# Fitting a minibinder to a Calditrichota response regulator

The target, a response regulator from Calditrichota (possibly a single domain of it), presents a chemically mixed site. Methionine, valine and phenylalanine lie close to arginine, lysine and acidic residues, on a surface made of both helix and loop. Covering nonpolar groups generally favors binding, but taking water away from polar ones has a cost unless they find new partners. A binder has to balance the two.

Target sequence: MSKVNMAKILIIDDVEVARNTMKRMLERKGHTILEAENGKKGIKIVEQEDLNLVITDIIMPDMEGIETIRKLVKMKPGLPIIAVTASTDSPYLQMALKFGAVCGLFKPFKQAELLNVVEKALNHK

Starting minibinder, 66 residues: MRRRLTPEQRRQVRQLRRILRELPGGSVPEIARGLARAAGVDFDDLDDDIKKDYVKLYADLKALMQ

Predicted structure:
Amino acid sequence: MSKVNMAKILIIDDVEVARNTMKRMLERKGHTILEAENGKKGIKIVEQEDLNLVITDIIMPDMEGIETIRKLVKMKPGLPIIAVTASTDSPYLQMALKFGAVCGLFKPFKQAELLNVVEKALNHK
Amino acid sequence: MRRRLTPEQRRQVRQLRRILRELPGGSVPEIARGLARAAGVDFDDLDDDIKKDYVKLYADLKALMQ
Repeated sequence: MSKVNMAKILIIDDVEVARNTMKRMLERKGHTILEAENGKKGIKIVEQEDLNLVITDIIMPDMEGIETIRKLVKMKPGLPIIAVTASTDSPYLQMALKFGAVCGLFKPFKQAELLNVVEKALNHK
Repeated sequence: MRRRLTPEQRRQVRQLRRILRELPGGSVPEIARGLARAAGVDFDDLDDDIKKDYVKLYADLKALMQ
């Protein structure tokens, strides 16, 4: 059974239209998408659901994105996390990777870029 | 308009105003492209039905500005 074909993925992003765009792109590949508008709601979903992947924007109001990654890694050490950032060459991406994100995605991104990092993350051990 | 907007709507209206200043006389697809870029997504690569979400966003935000 391949987890690449049917994964349960949480998207954490405070911009509704961006979340919906990612959701629609990923649902077309057969994934089940859960959504959270902030880190606190995302953490609750991770507590309640067996997820295969988290995609979280680290550029959110407050310092919430990095703290969310730290908490998720503590809660679910094997759960892959993709960090999304709007900054080029951002120390925030380096910090997210240091705290356990498996890879990053820069905004603005193309559909192919999103699908590629998701496939890589789902095959990450 | 400002009194009734959520923080996200305020940000989006500000972004739309900036896009409109940068693209005077801009077509609906050109404005929608700007909105998608502001949301972090490359518009030209999107499937047509997803592009329509940004066209609808433009229409919705215009209504909020009035």

All structures and effects on binding described here are computed predictions, not measurements.

At the start, the binder loop between helices 2 and 3 lies along target Phe109, Lys110 and Gln111. The binder's helix 3 meets the target helix bearing Val17, Thr21, Arg24 and Arg28, and its helix 1 reaches target Glu16. Each mutant is built on the best design so far.

1. Val41Phe and Asp45Glu alter the binder loop, where Val41 touches target Thr21 and Phe109, and Asp45 touches target Lys110 and hydrogen bonds to the Gln111 backbone. The pair is predicted to make a better binder than the start, and both are kept. Phe41 adds target Ala18, Met22 and Met25 to valine's partners, while Glu45 stays against Lys110 without the hydrogen bond. The ring plausibly fills a nonpolar patch, although neither substitution is tested alone.

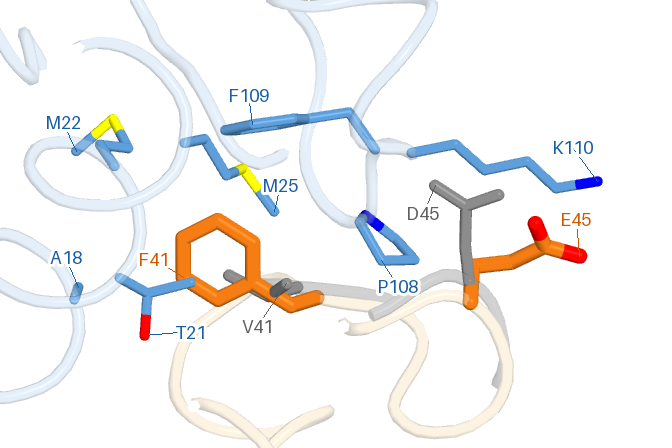
Val41Phe and Asp45Glu near target Met22, Met25, Phe109 and Lys110, with old side chains gray, new ones orange and target residues blue. The close-ups each come from a single predicted structure, whose polar contacts are dashed; the description keeps to bonds found in a majority of the models.

2. Leu46Val shortens a loop residue that only grazes target Thr21 and Met25. Upon this substitution, the complex is predicted to form more readily, and Val46 is carried forward. It rests against target Met25 and Gln111, and binder Asp42 regains a backbone hydrogen bond to target Phe109 that the previous step had removed. The smaller, branched side chain may let the loop settle more snugly.

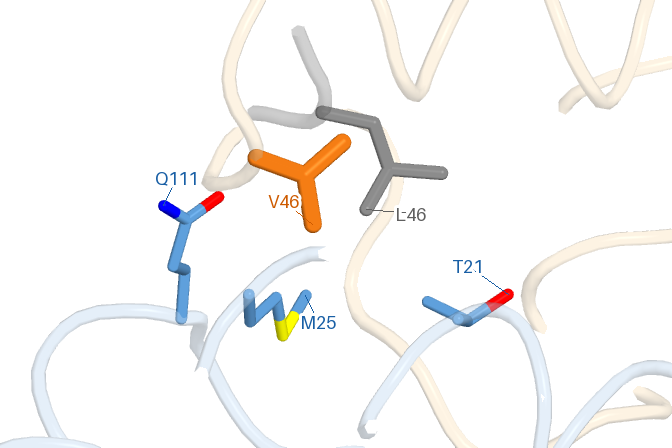
Leu46Val beside target Thr21, Met25 and Gln111.

3. Glu8Leu replaces a helix 1 residue that lies against target Glu16 and hydrogen bonds to its backbone. Modelled in complex with the target, this mutant seems a weaker binder and is set aside. Leucine still touches Glu16, but its side chain cannot hydrogen bond. That bond seems worth the cost of bringing two acidic residues together.

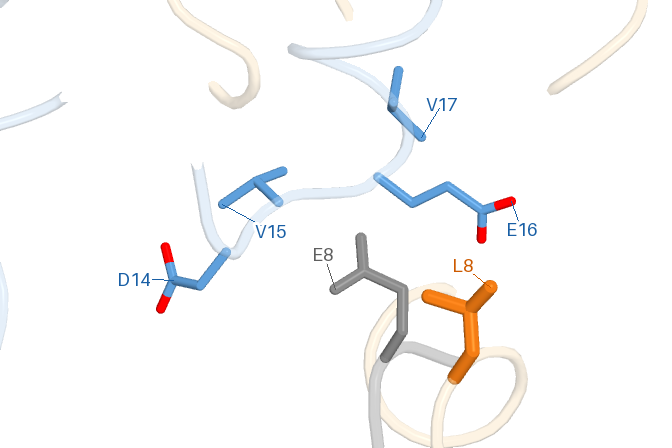
Glu8Leu with target Asp14, Val15, Glu16 and Val17.

4. The binder is changed by Asp49Glu, lengthening a helix 3 residue that forms salt bridges with target Arg24 and Arg28. No net effect on binding is predicted, so Asp49 stays. Glu49 makes only glancing contact with Arg24. Since the bridges vanish without penalty, they probably contribute little, as is common for ion pairs exposed to water.

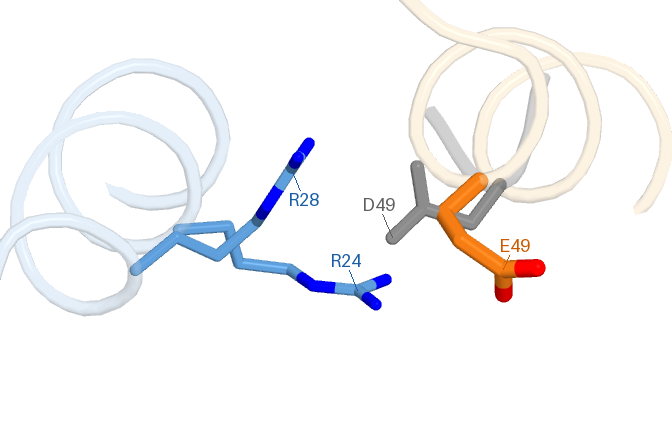
Asp49Glu next to target Arg24 and Arg28.

5. Ala39Lys and Ile50Val come together. Binder Ala39, in helix 2, touches target Ala18, and binder Ile50, in helix 3, touches target Met25. Swap in both and the binder is expected to end up far weaker, so neither is kept. The model finds no reliable placement on the target, leaving no new contacts to interpret. Lysine may crowd a tight spot, or valine may cover Met25 poorly.

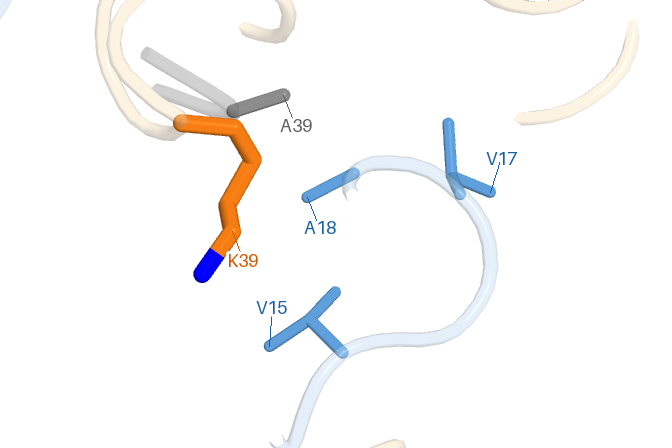
Ala39Lys near target Val15, Val17 and Ala18.

6. Phe41Asn exchanges the ring that contacts target Ala18, Thr21, Met22, Met25 and Phe109 for a small amide. The prediction is a far poorer binder than the best design so far, and Phe41 remains. No dependable bound arrangement emerges. Asparagine is presumably too short and too polar for this largely hydrophobic patch.

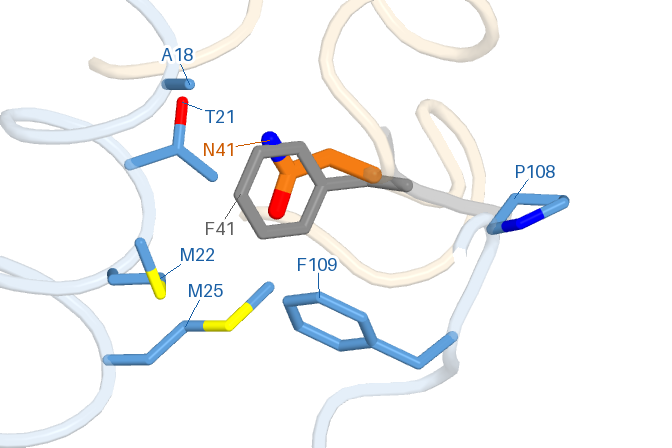
Phe41Asn among target Ala18, Thr21, Met22, Met25 and Phe109.

7. Gly40Ala adds a methyl group to a loop residue whose backbone hydrogen bonds with that of target Phe109. Upon this substitution, the complex is predicted to form far less readily, and glycine is retained. The mutant cannot be positioned with any certainty. Glycine allows backbone angles that strain other residues, and the loop may need such a turn to meet the target.

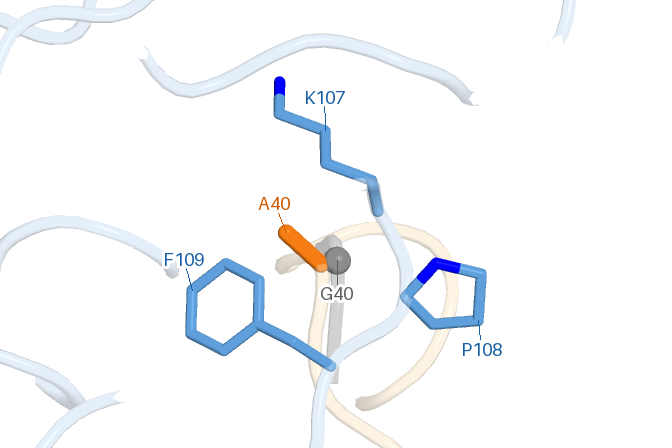
Gly40Ala alongside target Lys107, Pro108 and Phe109.

8. Asp49His and Ile50Leu change neighbors in helix 3, the first paired with target Arg24 and Arg28, the second resting on target Met25. The modelled double mutant seems a much weaker binder and is dropped. His49 hardly reaches Arg24, and Leu50 leaves Met25 for target Thr21 and Arg24. Binder Glu45 also loses a backbone hydrogen bond that it had by now formed with target Gln111. Because mutant 4 gave up the same salt bridges harmlessly, suspicion falls on leucine, though histidine could share the blame.

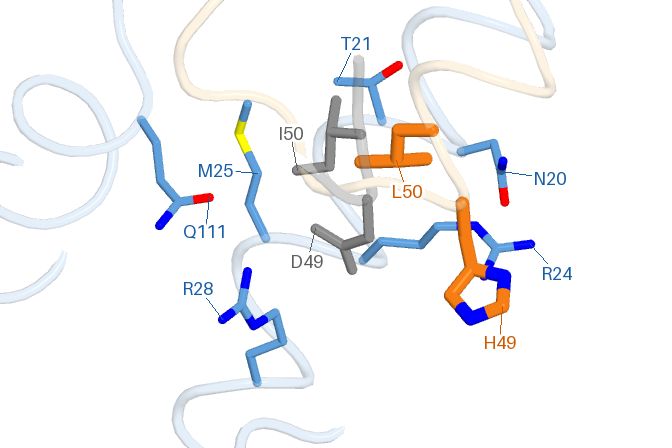
Asp49His and Ile50Leu with target Thr21, Arg24, Met25 and Arg28.

9. The binder is changed by Glu8Lys and Asp47Asn. Glu8 hydrogen bonds to the backbone of target Glu16, while Asp47, in the loop, forms a salt bridge with target Arg28 and hydrogen bonds with target Gln111. What follows is a large predicted impairment of binding, and both are discarded. The model offers no trustworthy complex. Each substitution removes a carboxylate that has a specific partner, so either could be responsible.

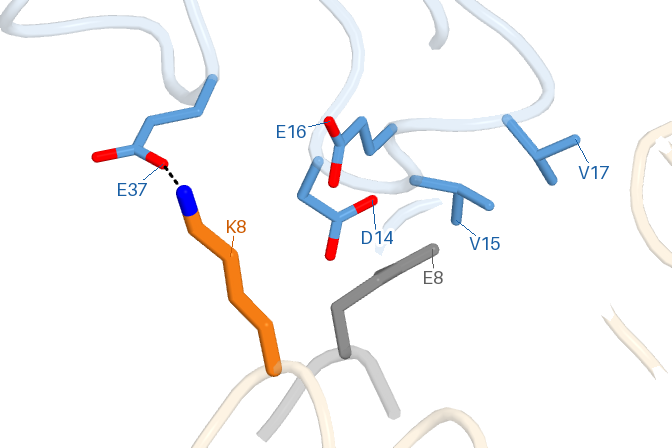
Glu8Lys near target Asp14, Val15, Glu16 and Val17.

10. Asp49Arg reverses the charge of the residue that bridges to target Arg24 and Arg28. Swap it in and the binder ends up stronger in the prediction, making this the best design so far. Arg49 lies against Arg28 and hydrogen bonds to the backbone of Arg24. These contacts apparently outweigh the repulsion between nearby positive charges. Arginine offers a long chain and a flat, hydrogen-bonding tip, so charge alone is a poor guide to where it fits.

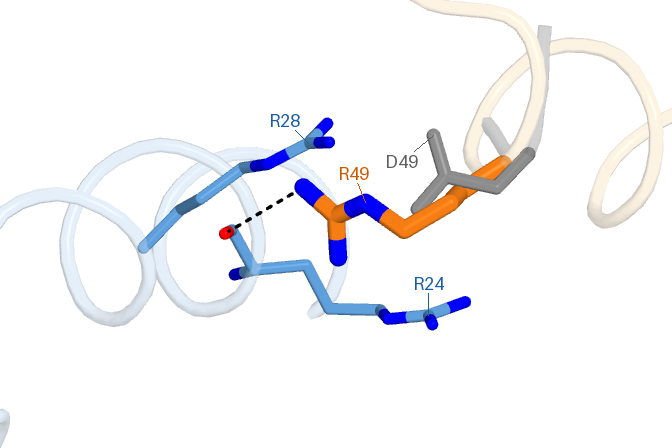
Asp49Arg next to target Arg24 and Arg28.

11. Asp47Thr replaces the loop aspartate that pairs with target Arg28 and both touches and hydrogen bonds to target Gln111. Threonine here is expected to give a far poorer binder, so Asp47 stays. How this mutant would sit on the target is unresolved. A neutral side chain cannot keep the salt bridge, which suggests that this carboxylate matters and is consistent with mutant 9.

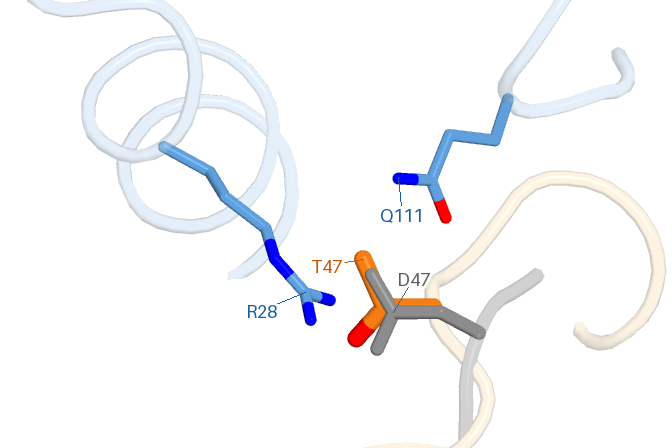
Asp47Thr, with the mutant laid onto the earlier design's pose, beside target Arg28 and Gln111.

12. Phe41Val and Glu45Asp restore two starting residues. Phe41 spans the target patch around Met22 and Met25, and Glu45 contacts target Lys110 and the Gln111 backbone. Upon this reversal, the complex is predicted to form far less readily, and it is not adopted. Val41 reaches only target Thr21, and binder Val46 loses target Met25, whereas Asp45 still engages Lys110 and Gln111. The missing ring is the likelier cause, but again the two positions change together.

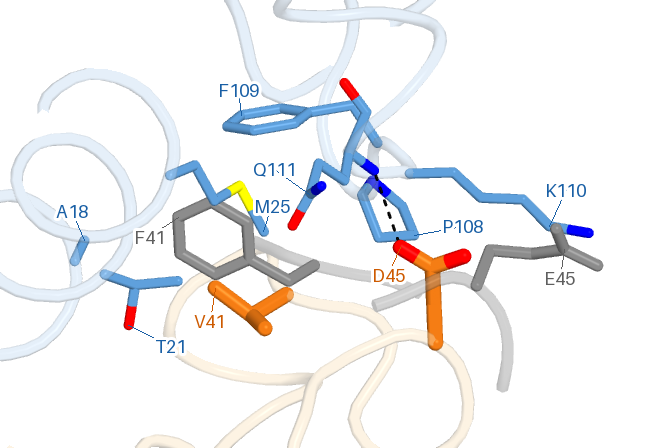
Phe41Val and Glu45Asp with target Thr21, Met25, Phe109, Lys110 and Gln111.

13. Lys56Arg exchanges one positive residue for another at a helix 3 position with no lasting target contact. Modelled with the target, the mutant seems no different as a binder, and Lys56 is kept. Arginine finds no consistent partner either, which probably explains the indifference.

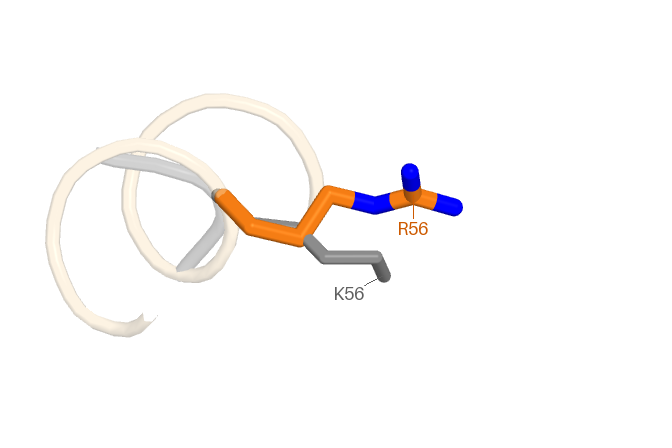
Lys56Arg, with no target residue close enough to be drawn.

14. The binder is changed by Asp42Tyr, at a loop residue that touches target Lys110 and shares a backbone hydrogen bond with target Phe109. The computed result is a large impairment of binding, so Asp42 remains. Tyrosine lies against target Pro108, Phe109 and Lys110, but the backbone bond is gone, as is the one between binder Glu45 and target Gln111. Binder Val46 also leaves target Met25. The bulky ring seems to gain its contacts by pushing the loop out of alignment.

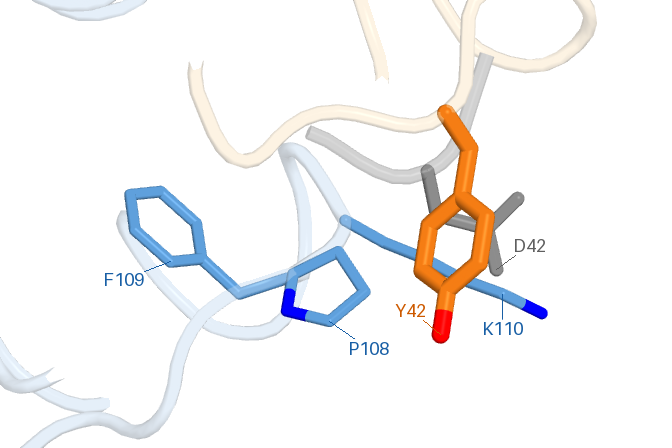
Asp42Tyr alongside target Pro108, Phe109 and Lys110.

15. Ile50Thr puts a smaller, hydroxyl-bearing side chain where isoleucine meets target Met25. This is predicted to be a far poorer binder than the best design so far, and Ile50 is retained. Thr50 instead touches target Thr21 and hydrogen bonds to target Arg24, while binder Asp42 loses its backbone bond with target Phe109. New salt bridges appear elsewhere, but they apparently cannot repay the lost nonpolar contact and disturbed loop.

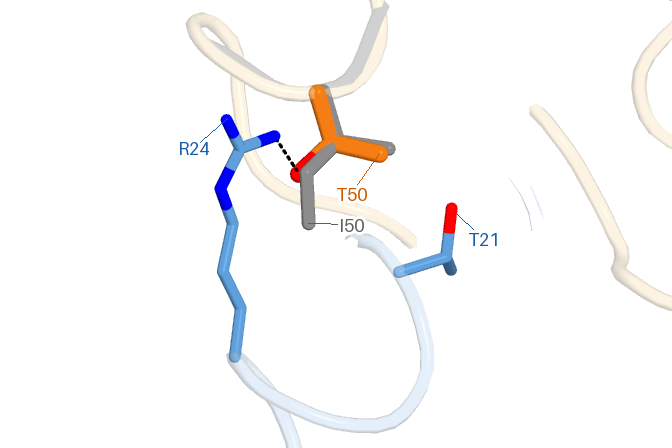
Ile50Thr, with the old binder laid onto the new pose, near target Thr21 and Arg24.

16. Arg37Tyr and Asp60Glu alter helices 2 and 3. Binder Arg37 leans on target Pro108, while binder Asp60 has no persistent partner on the target. Upon these substitutions, the complex is expected to form less readily, and neither is carried forward. Tyr37 still touches Pro108 and Glu60 stays unengaged, so the contacts do not explain the decline.

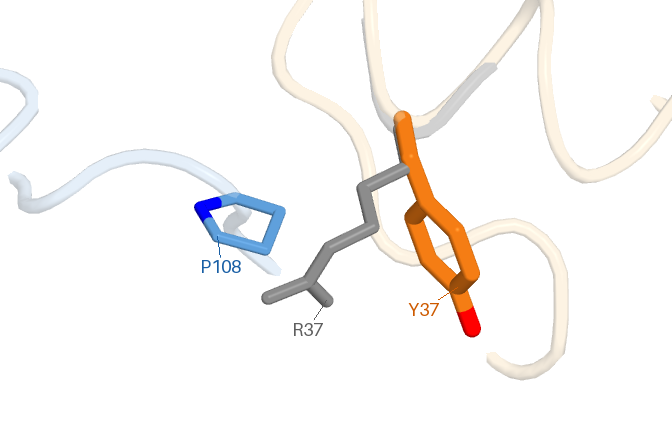
Arg37Tyr beside target Pro108.

17. Gly34Ala adds a methyl group in helix 2, at a position without regular contact with the target. The modelled mutant seems to bind just as well as the best design so far, and Gly34 stays. Ala34 does not engage the target either; elsewhere, binder Leu57 gains contact with target Val17 and binder Asp53 stops packing against target Arg24. Unlike the glycine at binder position 40, this one lies in a helix, where alanine is usually easy to accommodate.

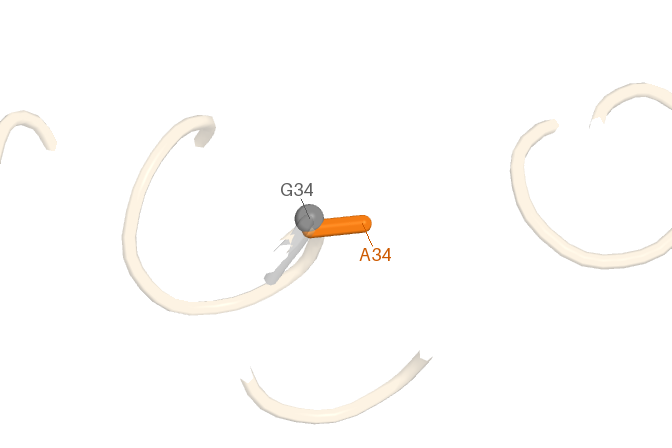
Gly34Ala, with no target residue near enough to be shown.

The best design overall is mutant 10, which carries Val41Phe, Asp45Glu, Leu46Val and Asp49Arg. It is predicted to bind far better than the start, and its interface is modelled with confidence.

Final sequence: MRRRLTPEQRRQVRQLRRILRELPGGSVPEIARGLARAAGFDFDEVDDRIKKDYVKLYADLKALMQ

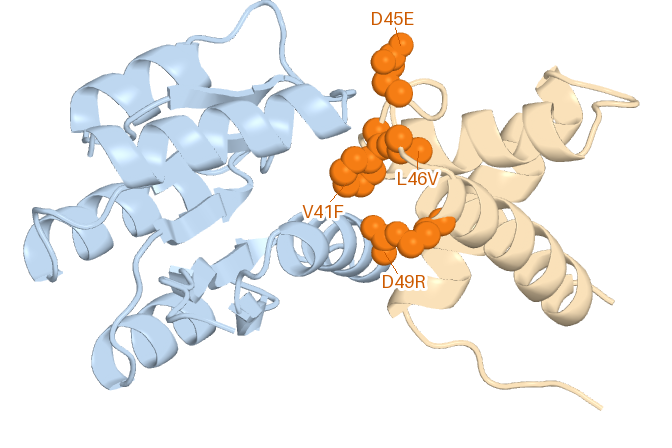
The whole final complex, with the target pale blue, the binder pale orange and the side chains that differ from the start as orange spheres.

The predictions favor a binder that covers the target's nonpolar patch while pairing backbone to backbone with the adjacent target loop. For the patch, they favor phenylalanine at binder position 41, with compact Val46 and hydrophobic Ile50 against target Met25. For the pairing, they favor binder Gly40 and Asp42 opposite target Phe109. Binder Glu45 continues it at target Gln111, although its own benefit is never isolated.

Around this center, the favored polar residues have specific partners: binder Asp47 with target Arg28 and Gln111, binder Glu8 with the backbone of target Glu16, and binder Arg49 with target Arg28 and the Arg24 backbone. Binder Asp53 and Tyr54 also contact the target helix but are untested, and modest changes at binder positions 34 and 56 make no evident difference.

The predictions argue against small polar residues at binder positions 41 and 50, a side chain at 40, a bulky ring at 42, and loss of the carboxylate at 8 or 47. On this target, an extra contact or salt bridge is not expected to help if it comes at the expense of the loop's backbone bonds and the cover over target Met25.